# A helical minibinder against ribosome-binding factor A

The surface this binder covers on ribosome-binding factor A, from Chloroflexota, is a patch of β-strands bordered by helices and loops. It offers exposed leucines, small polar side chains and backbone groups available for hydrogen bonding. The binder, 72 residues long, meets it with its first two helices. All structures and binding changes here come from computation, not laboratory measurement.

Target sequence: MTRRTERINELLRAEISDLLQRDLKDPRISGLVSITEVDVSPDLRKAKVFVSVLGEEAEQESTMEAFTAAARYLRQQLTKRLTLRRTPELTFLRDDSLERGAHILALLDQAETNETDETNETDETDETDEPA

Starting binder: QPSKKSKKRLKLLKKFFKLFKYIKKKFPGNPRLIRRVFQTFIDYLITFRRLSPGLPEAFEELREILRKIFFQ

Folding the sequences together gives this model.
Amino acid sequence: MTRRTERINELLRAEISDLLQRDLKDPRISGLVSITEVDVSPDLRKAKVFVSVLGEEAEQESTMEAFTAAARYLRQQLTKRLTLRRTPELTFLRDDSLERGAHILALLDQAETNETDETNETDETDETDEPA
Amino acid sequence: QPSKKSKKRLKLLKKFFKLFKYIKKKFPGNPRLIRRVFQTFIDYLITFRRLSPGLPEAFEELREILRKIFFQ
């Protein structure tokens, strides 16, 4: 049932993301936000909701507090929107995987470019010409 | 002083934009990864518009660049 769970995960991710964009006006949301992944339990009782927050540490903490405080409200809204057997309880967790992935990718890129060259990267940056 | 925080947010978005270009260039055969990072960037742009309404031209510029990169 991994494919069924995967479909439910994506459905929840999309609906939570839409609710965030339309309904959640908590001023503690001070960083740039993305709902990156949802991991629902097979019995649909619980879901881990992964949130990537771009900003300073204080902005990340404040934003995560807002989501945790809104968890019950968001669950109620999901119940109204979805026709699942049950609507899971939401636990919001910070996702730093993009930061880690960027670090790993930079290390891999460094290993490849050490032998060939560094000049290709400068060509792409020259497009942002300075005004005269 | 929304312009100071807004400029910081714009700078962070530009760094993330470079990551997206890198991922698209290095992993062209992984469309799931590319779509995930693209969706994350869209989500960040929507939050940026809300948190930094004083930079509407920067928002539109980034949105258009993102659109061009996705449809390459």
């Amino acid at each position: 049932m991994t494919r069924r769970t995967e479909r439910i995960n994506e459905l929840l991710r999309a609906e939570i993301s839409d609710l965030l964009q339309r309904d959640l006006k908590d001023p503690r949301i001070s960083g740039l936000v993305s709902i990156t992944e949802v991991d629902v339990s097979p019995d649909l009782r619980k879901a881990k909701v992964f949130v990537s927050v771009l900003g300073e540490e204080a902005e990340q903490e404040s934003t995560m507090e807002a989501f945790t405080a809104a968890a019950r409200y968001l669950r109620q809204q999901l119940t109204k929107r979805l026709t699942l057997r049950r609507t899971p309880e939401l636990t919001f967790l910070r996702d730093d995987s993009l930061e880690r992935g960027a670090h790993i990718l930079a290390l891999l890129d460094q290993a490849e470019t050490n032998e060939t060259d560094e000049t290709n990267e400068t060509d792409e940056t020259d497009e942002t010409d300075e005004p005269a | 002083q929304p312009s100071k925080k807004s400029k910081k947010r714009l700078k962070l978005l530009k760094k993330f934009f470079k990551l997206f270009k890198y991922i698209k260039k290095k992993f062209p055969g992984n469309p799931r990864l590319i779509r995930r990072v693209f969706q994350t960037f869209i989500d960040y742009l929507i939050t940026f518009r809300r948190l930094s309404p004083g930079l509407p031209e920067a928002f539109e510029e980034l949105r258009e660049i993102l659109r061009k990169i996705f449809f390459q």

Every change is made in the binder, and every contact described runs from a binder residue to a target residue. Each mutant is built on the current lead, the best design so far, and compared with it.

## The strands and their neighbouring helices

The first mutant combines Ile46Val and Phe48Tyr in helix 2, where Ile46 rests against target Gln21 and Phe48 against target Leu32. Predicted binding is diminished. Both new residues keep the same partners, so the contacts offer little explanation, and the starting design stays the lead.

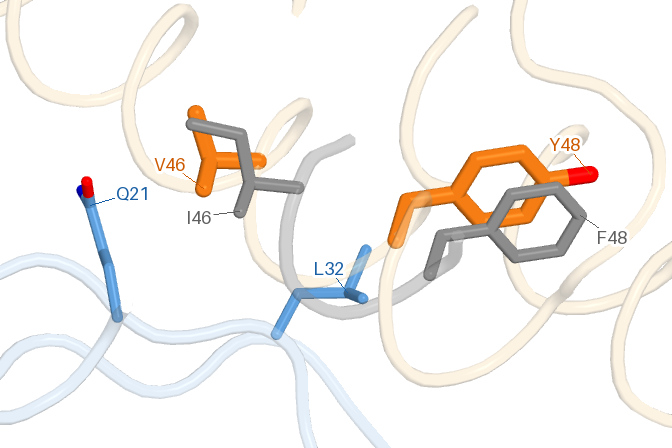
Ile46Val and Phe48Tyr beside target Gln21 and Leu32, with old side chains in gray, new ones in orange and target residues in blue. Each close-up shows one of several predicted models, with close polar atoms joined by dashes; the discussion ignores those that don't recur across predictions.

Next come Arg9Asp and Tyr44His. Arg9, in helix 1, grazes target Ser30, Leu32 and Glu59. Tyr44 lies across the target's strands at Leu32, Val33, Ser34, Ser52 and Leu54, hydrogen bonding to Ser52. Predicted affinity falls far below the current lead's. His44 keeps those contacts and adds backbone hydrogen bonds, but Asp9 puts a negative charge near target Glu59, a plausible source of repulsion.

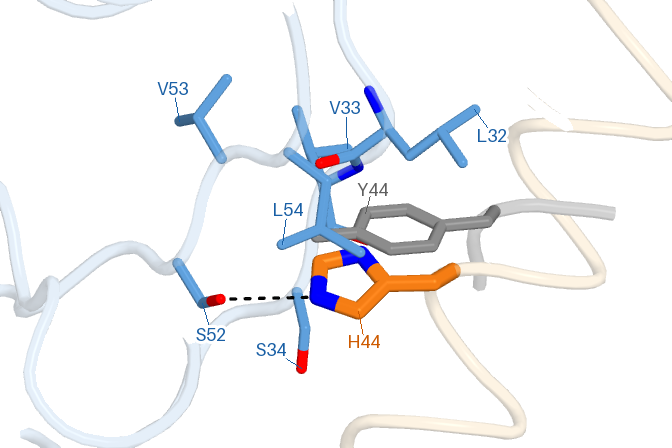
Tyr44His among target Leu32, Val33, Ser34, Ser52 and Leu54.

Phe16Tyr and Gln39Arg involve both binding helices. Phe16 touches target Leu98, while Gln39 only brushes target Arg13 and Ser34. This variant is predicted to bind much more tightly than the current lead. Tyr16 reaches target Leu54 and Ala102 as well as Leu98. Arg39 forms a salt bridge with Glu10, hydrogen bonds to the Thr36 backbone and lies against Arg13 despite their like charges. Either the broader packing or the new polar anchor could be responsible, and both changes are carried forward.

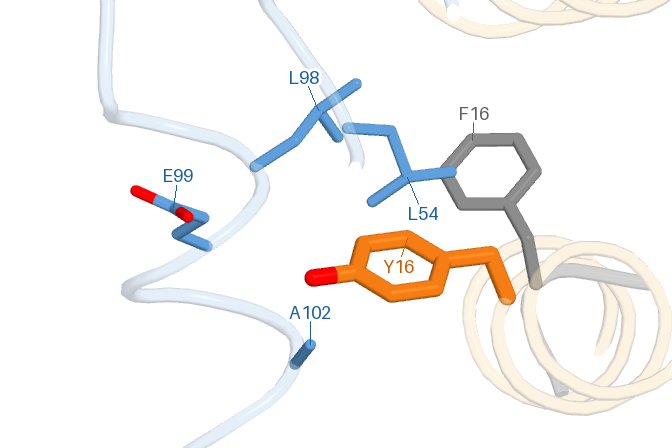
Phe16Tyr with target Leu54, Leu98, Glu99 and Ala102.

Leu12Tyr and Asp43Leu alter a helix 1 contact with target Leu54 and a helix 2 hydrogen bond to target Ser34. The prediction places this mutant well below the current lead. Tyr12 meets Gly55 instead of Leu54, and Leu43 sits among Ser17, Gln21 and Ser34. A leucine side chain cannot hydrogen bond to these polar neighbours, which may account for part of the loss.

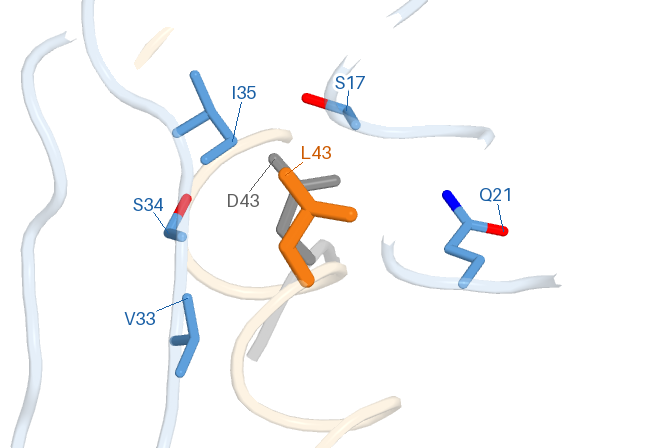
Asp43Leu near target Ser17, Gln21 and Ser34.

## Along the target's last helix and the sides of the site

Arg9Ile is paired with Leu19Glu. Arg9 lightly touches target Ser30 and Leu32, and Leu19 nestles against Gly101, Ala102 and Leu105 in the target's last helix. Modelled binding is sharply diminished. Ile9 meets Leu32, but Glu19 keeps only a faint contact with Ala102, and the binder's Tyr16 and Tyr22 lose their hold on this helix at Ala102 and Leu105. A carboxylate probably suits such a nonpolar patch poorly.

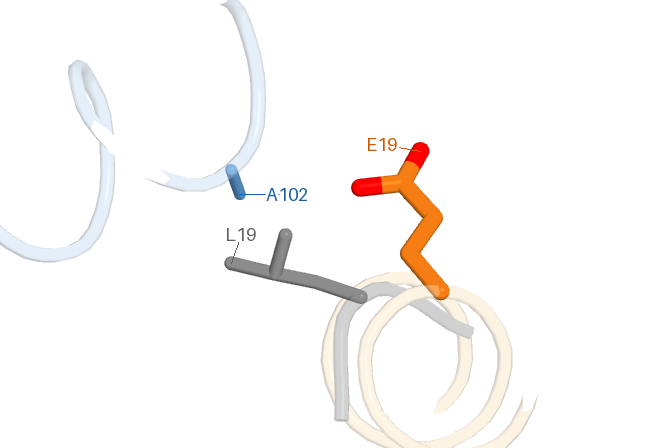
Leu19Glu near target Ala102, with the old binder laid onto the new pose.

Phe41Val and Ile46Lys replace residues that touch target Leu98 and Gln21, respectively. Expected affinity declines relative to the current lead. Lys46 still reaches Gln21, whereas Val41 has no stable partner on the target. Valine may simply be too short to span the gap.

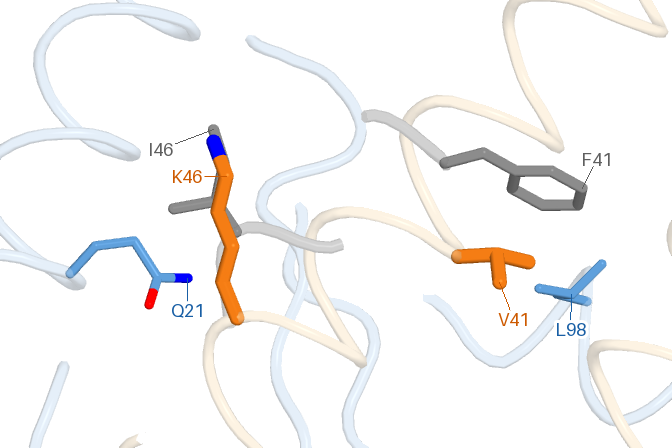
Phe41Val and Ile46Lys with target Leu98 and Gln21.

With Val37Ala and Phe48Leu, the old residues are peripheral: Val37 makes no lasting target contact, and Phe48 now only skims target Leu32. The variant is predicted to bind far less tightly than the current lead. Leu48 does settle against Leu32, but binder Leu13 loses that partner, and Tyr16 loses Leu54 and Ala102. The smaller side chains may alter how the binder's helices sit together.

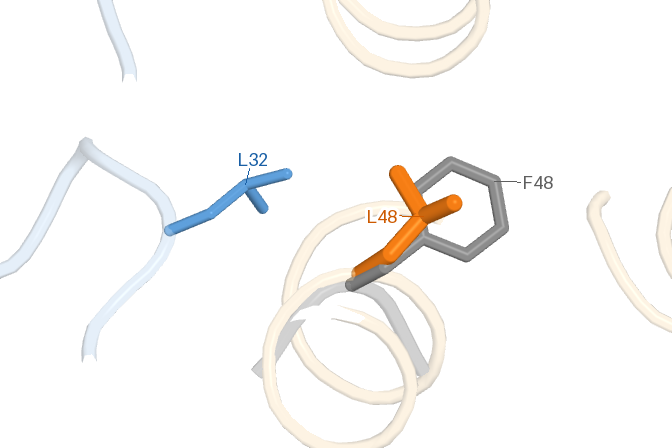
Phe48Leu beside target Leu32.

## Helix 2 across the strands

Tyr44Lys and Ile46Arg introduce positive charges. Tyr44 covers the target's strands and, in this lead, also reaches Leu98, while Ile46 adjoins target Gln21. The model ranks the mutant below the current lead. Arg46 stays by Gln21. Lys44 hydrogen bonds to Ser34 and Ser52 but gives up Val33 and Leu98, and the binder's Arg39 and Asp43 lose their bonds to Thr36 and Ser34. Placing a charge among the target's leucines may be costly.

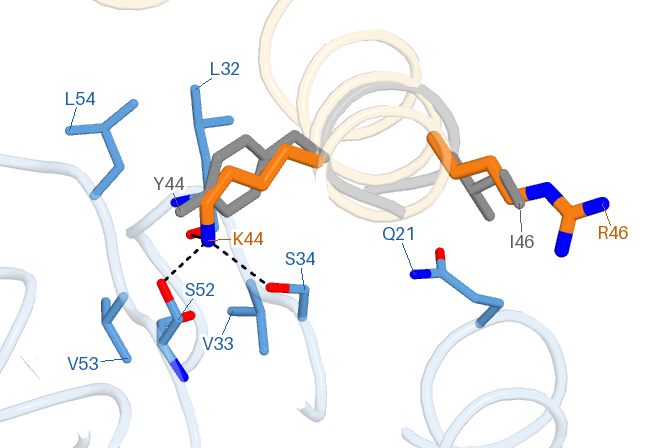
Tyr44Lys and Ile46Arg with target Gln21, Leu32, Ser34, Ser52 and Leu54.

Arg36Tyr and Thr40Ser lie about a helical turn apart. Arg36 has glancing contacts with target Thr36 and Glu37, and Thr40 presses against target Ser34 and Leu98. Computed binding is diminished. Tyr36 leans on Thr36 and hydrogen bonds to Asp95, but Ser40 leaves Leu98 and scarcely reaches Ser34. Threonine's missing methyl group, or the lost positive charge near Glu37, may outweigh the gain.

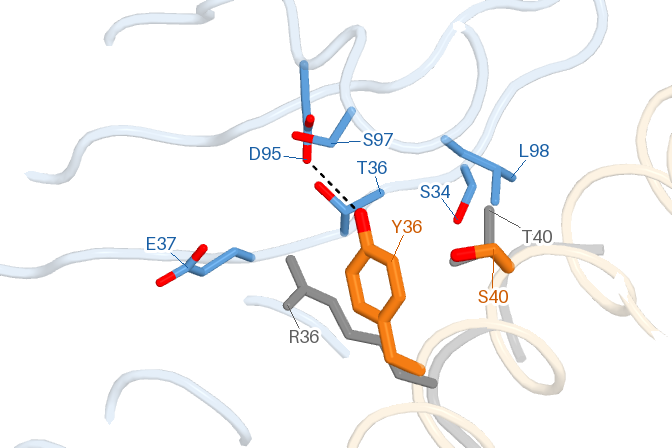
Arg36Tyr and Thr40Ser near target Ser34, Thr36, Glu37, Asp95 and Leu98.

Arg39Lys and Asp43His change the residues linked to target Glu10, Arg13 and Thr36, and to target Ser34. Predicted affinity drops steeply against the current lead. His43 retains the Ser34 hydrogen bond, but Lys39 loses the salt bridge and backbone bond while remaining near the positive Arg13. Charge alone seems insufficient here: arginine's longer reach and flat guanidinium group can engage several partners at once.

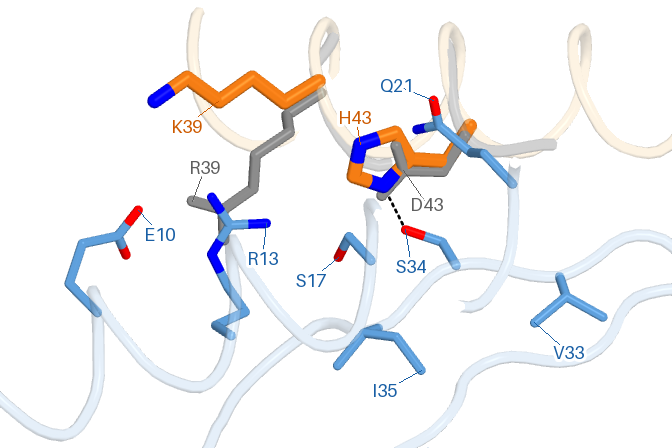
Arg39Lys and Asp43His near target Glu10, Arg13 and Ser34.

## Around target Leu32 and the preceding loop

Leu13Ile and Phe48Met both border target Leu32, which Leu13 contacts firmly and Phe48 only faintly. This variant is expected to bind much less tightly than the current lead. Both replacements touch Leu32, yet binder Tyr16 loses Leu54 and Ala102, and Tyr44 loses Leu98. As with Phe48Leu, a change of shape on this side may unsettle packing across the site.

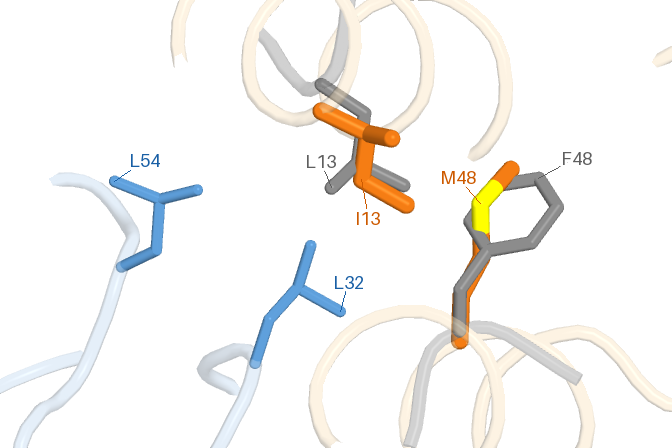
Leu13Ile and Phe48Met with target Leu32 and Leu54.

Phe41Trp and Leu51His affect separate edges, with Phe41 against target Leu98 and Leu51 against the target's loop at Ser30 and Gly31. The computation puts the mutant far below the current lead. His51 keeps Ser30 and hydrogen bonds to the Gly31 backbone, but Trp41 finds no consistent contact. The binder's Tyr16 and Tyr44 also lose Ala102 and Leu98, suggesting that the bulkier ring may fit poorly.

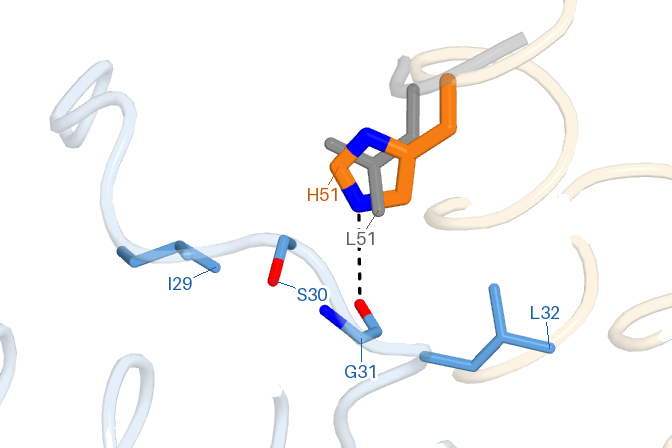
Leu51His beside target Ile29, Ser30, Gly31 and Leu32.

## The centre and rim of the interface

Phe41Tyr and Tyr44Phe add a hydroxyl to the ring touching target Leu98 and remove the one bonded to target Ser52. Predicted binding is essentially preserved. Tyr41 keeps Leu98, and Phe44 covers the same surface without the hydrogen bond. That bond appears dispensable, at least in this pairing, and the lead is unchanged.

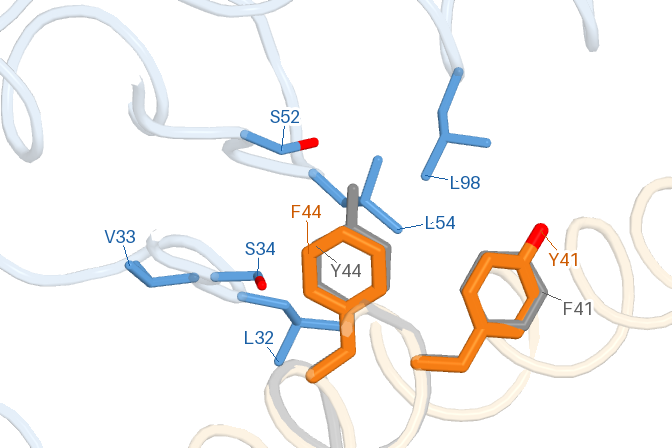
Phe41Tyr and Tyr44Phe with target Leu32, Ser34, Ser52, Leu54 and Leu98.

Tyr44Gln is combined with Phe70Tyr. Tyr44 spans the target's strands and Leu98, whereas Phe70, in helix 3, has no regular target contact. Modelled affinity improves over the current lead. Gln44 gives up Leu98 but retains the strand packing and the Ser52 side-chain bond, adding hydrogen bonds to the backbone of Leu32, Val33 and Ser52. A neutral amide can both donate and accept, which probably suits these strands. Tyr70 stays off the target, though an indirect contribution remains possible, and both changes join the lead.

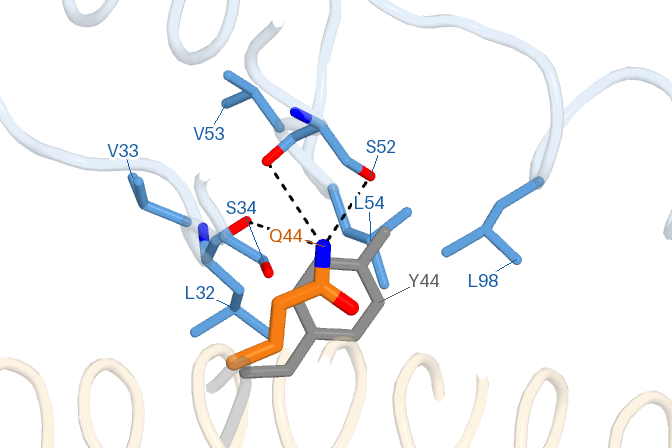
Tyr44Gln among target Leu32, Val33, Ser34, Ser52 and Leu54.

Lys18Glu and Arg36Glu reverse two charges. Lys18 has no persistent target partner, while Arg36 now forms a salt bridge with target Glu37. The variant is predicted to bind far less tightly than the current lead. The model cannot place it with confidence, so its contacts are unknown. Repulsion between binder Glu36 and target Glu37 is one possible cause.

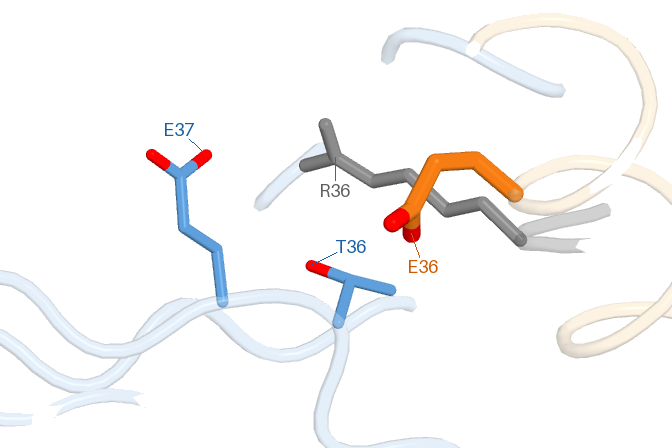
Arg36Glu near target Thr36 and Glu37, with the variant laid onto the earlier design's pose.

Gln44Glu and Leu51Gln alter the residue hydrogen bonded to the target's strands and the one resting on target Ser30. The prediction ranks this mutant far below the current lead, again without a reliable bound arrangement. Charged glutamate cannot donate hydrogen bonds as glutamine does and is costly to bury, although the more polar residue at 51 may also matter.

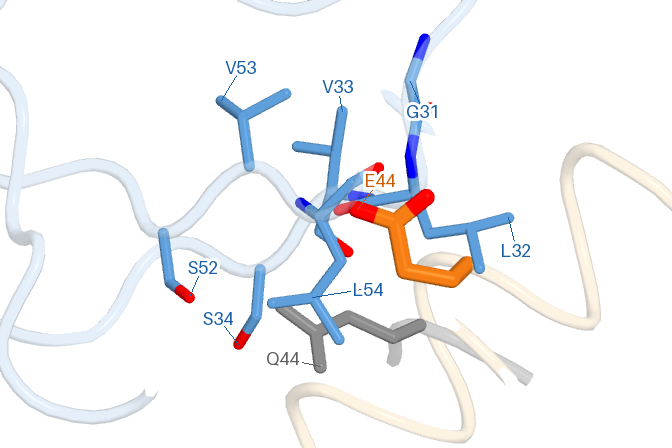
Gln44Glu near target Leu32, Val33, Ser52 and Leu54, with the variant laid onto the earlier design's pose.

## What this surface asks of a binder

The best design carries Phe16Tyr, Gln39Arg, Tyr44Gln and Phe70Tyr. It has a confidently modelled interface and is predicted to bind much more strongly than the starting design.

Final binder: QPSKKSKKRLKLLKKYFKLFKYIKKKFPGNPRLIRRVFRTFIDQLITFRRLSPGLPEAFEELREILRKIYFQ

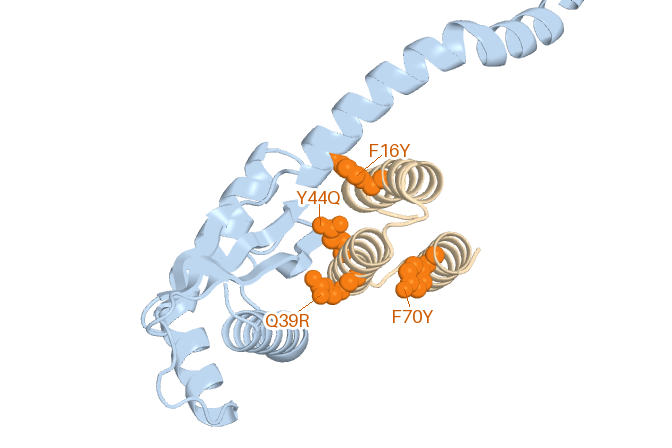
The final complex, with the target in pale blue, the binder in pale orange and side chains that differ from the start as orange spheres.

Because all changes came in pairs, individual preferences remain inferences. In helix 1, the predictions favor Tyr16 bridging target Leu54 and the last helix, supported by nonpolar Leu12, Leu13 and Leu19 and by Tyr22.

In helix 2, they favor arginine at 39 facing target Glu10, arginine at 36 near Glu37, and a hydrogen-bonding residue such as Asp43 beside Ser34. Position 44 wants a neutral side chain: glutamine features in the best design, and phenylalanine or tyrosine is tolerated. Phenylalanine or tyrosine at 41 maintains contact with target Leu98. Thr40, Ile46, Phe48 and Leu51 are best kept, while Thr47 and Arg50, never varied, supply further hydrogen bonds to the target's backbone.

The predictions argue against charges at binder positions 19 and 44, acids facing the target's glutamates, and new contacts at the rim that come at the expense of Tyr16's packing.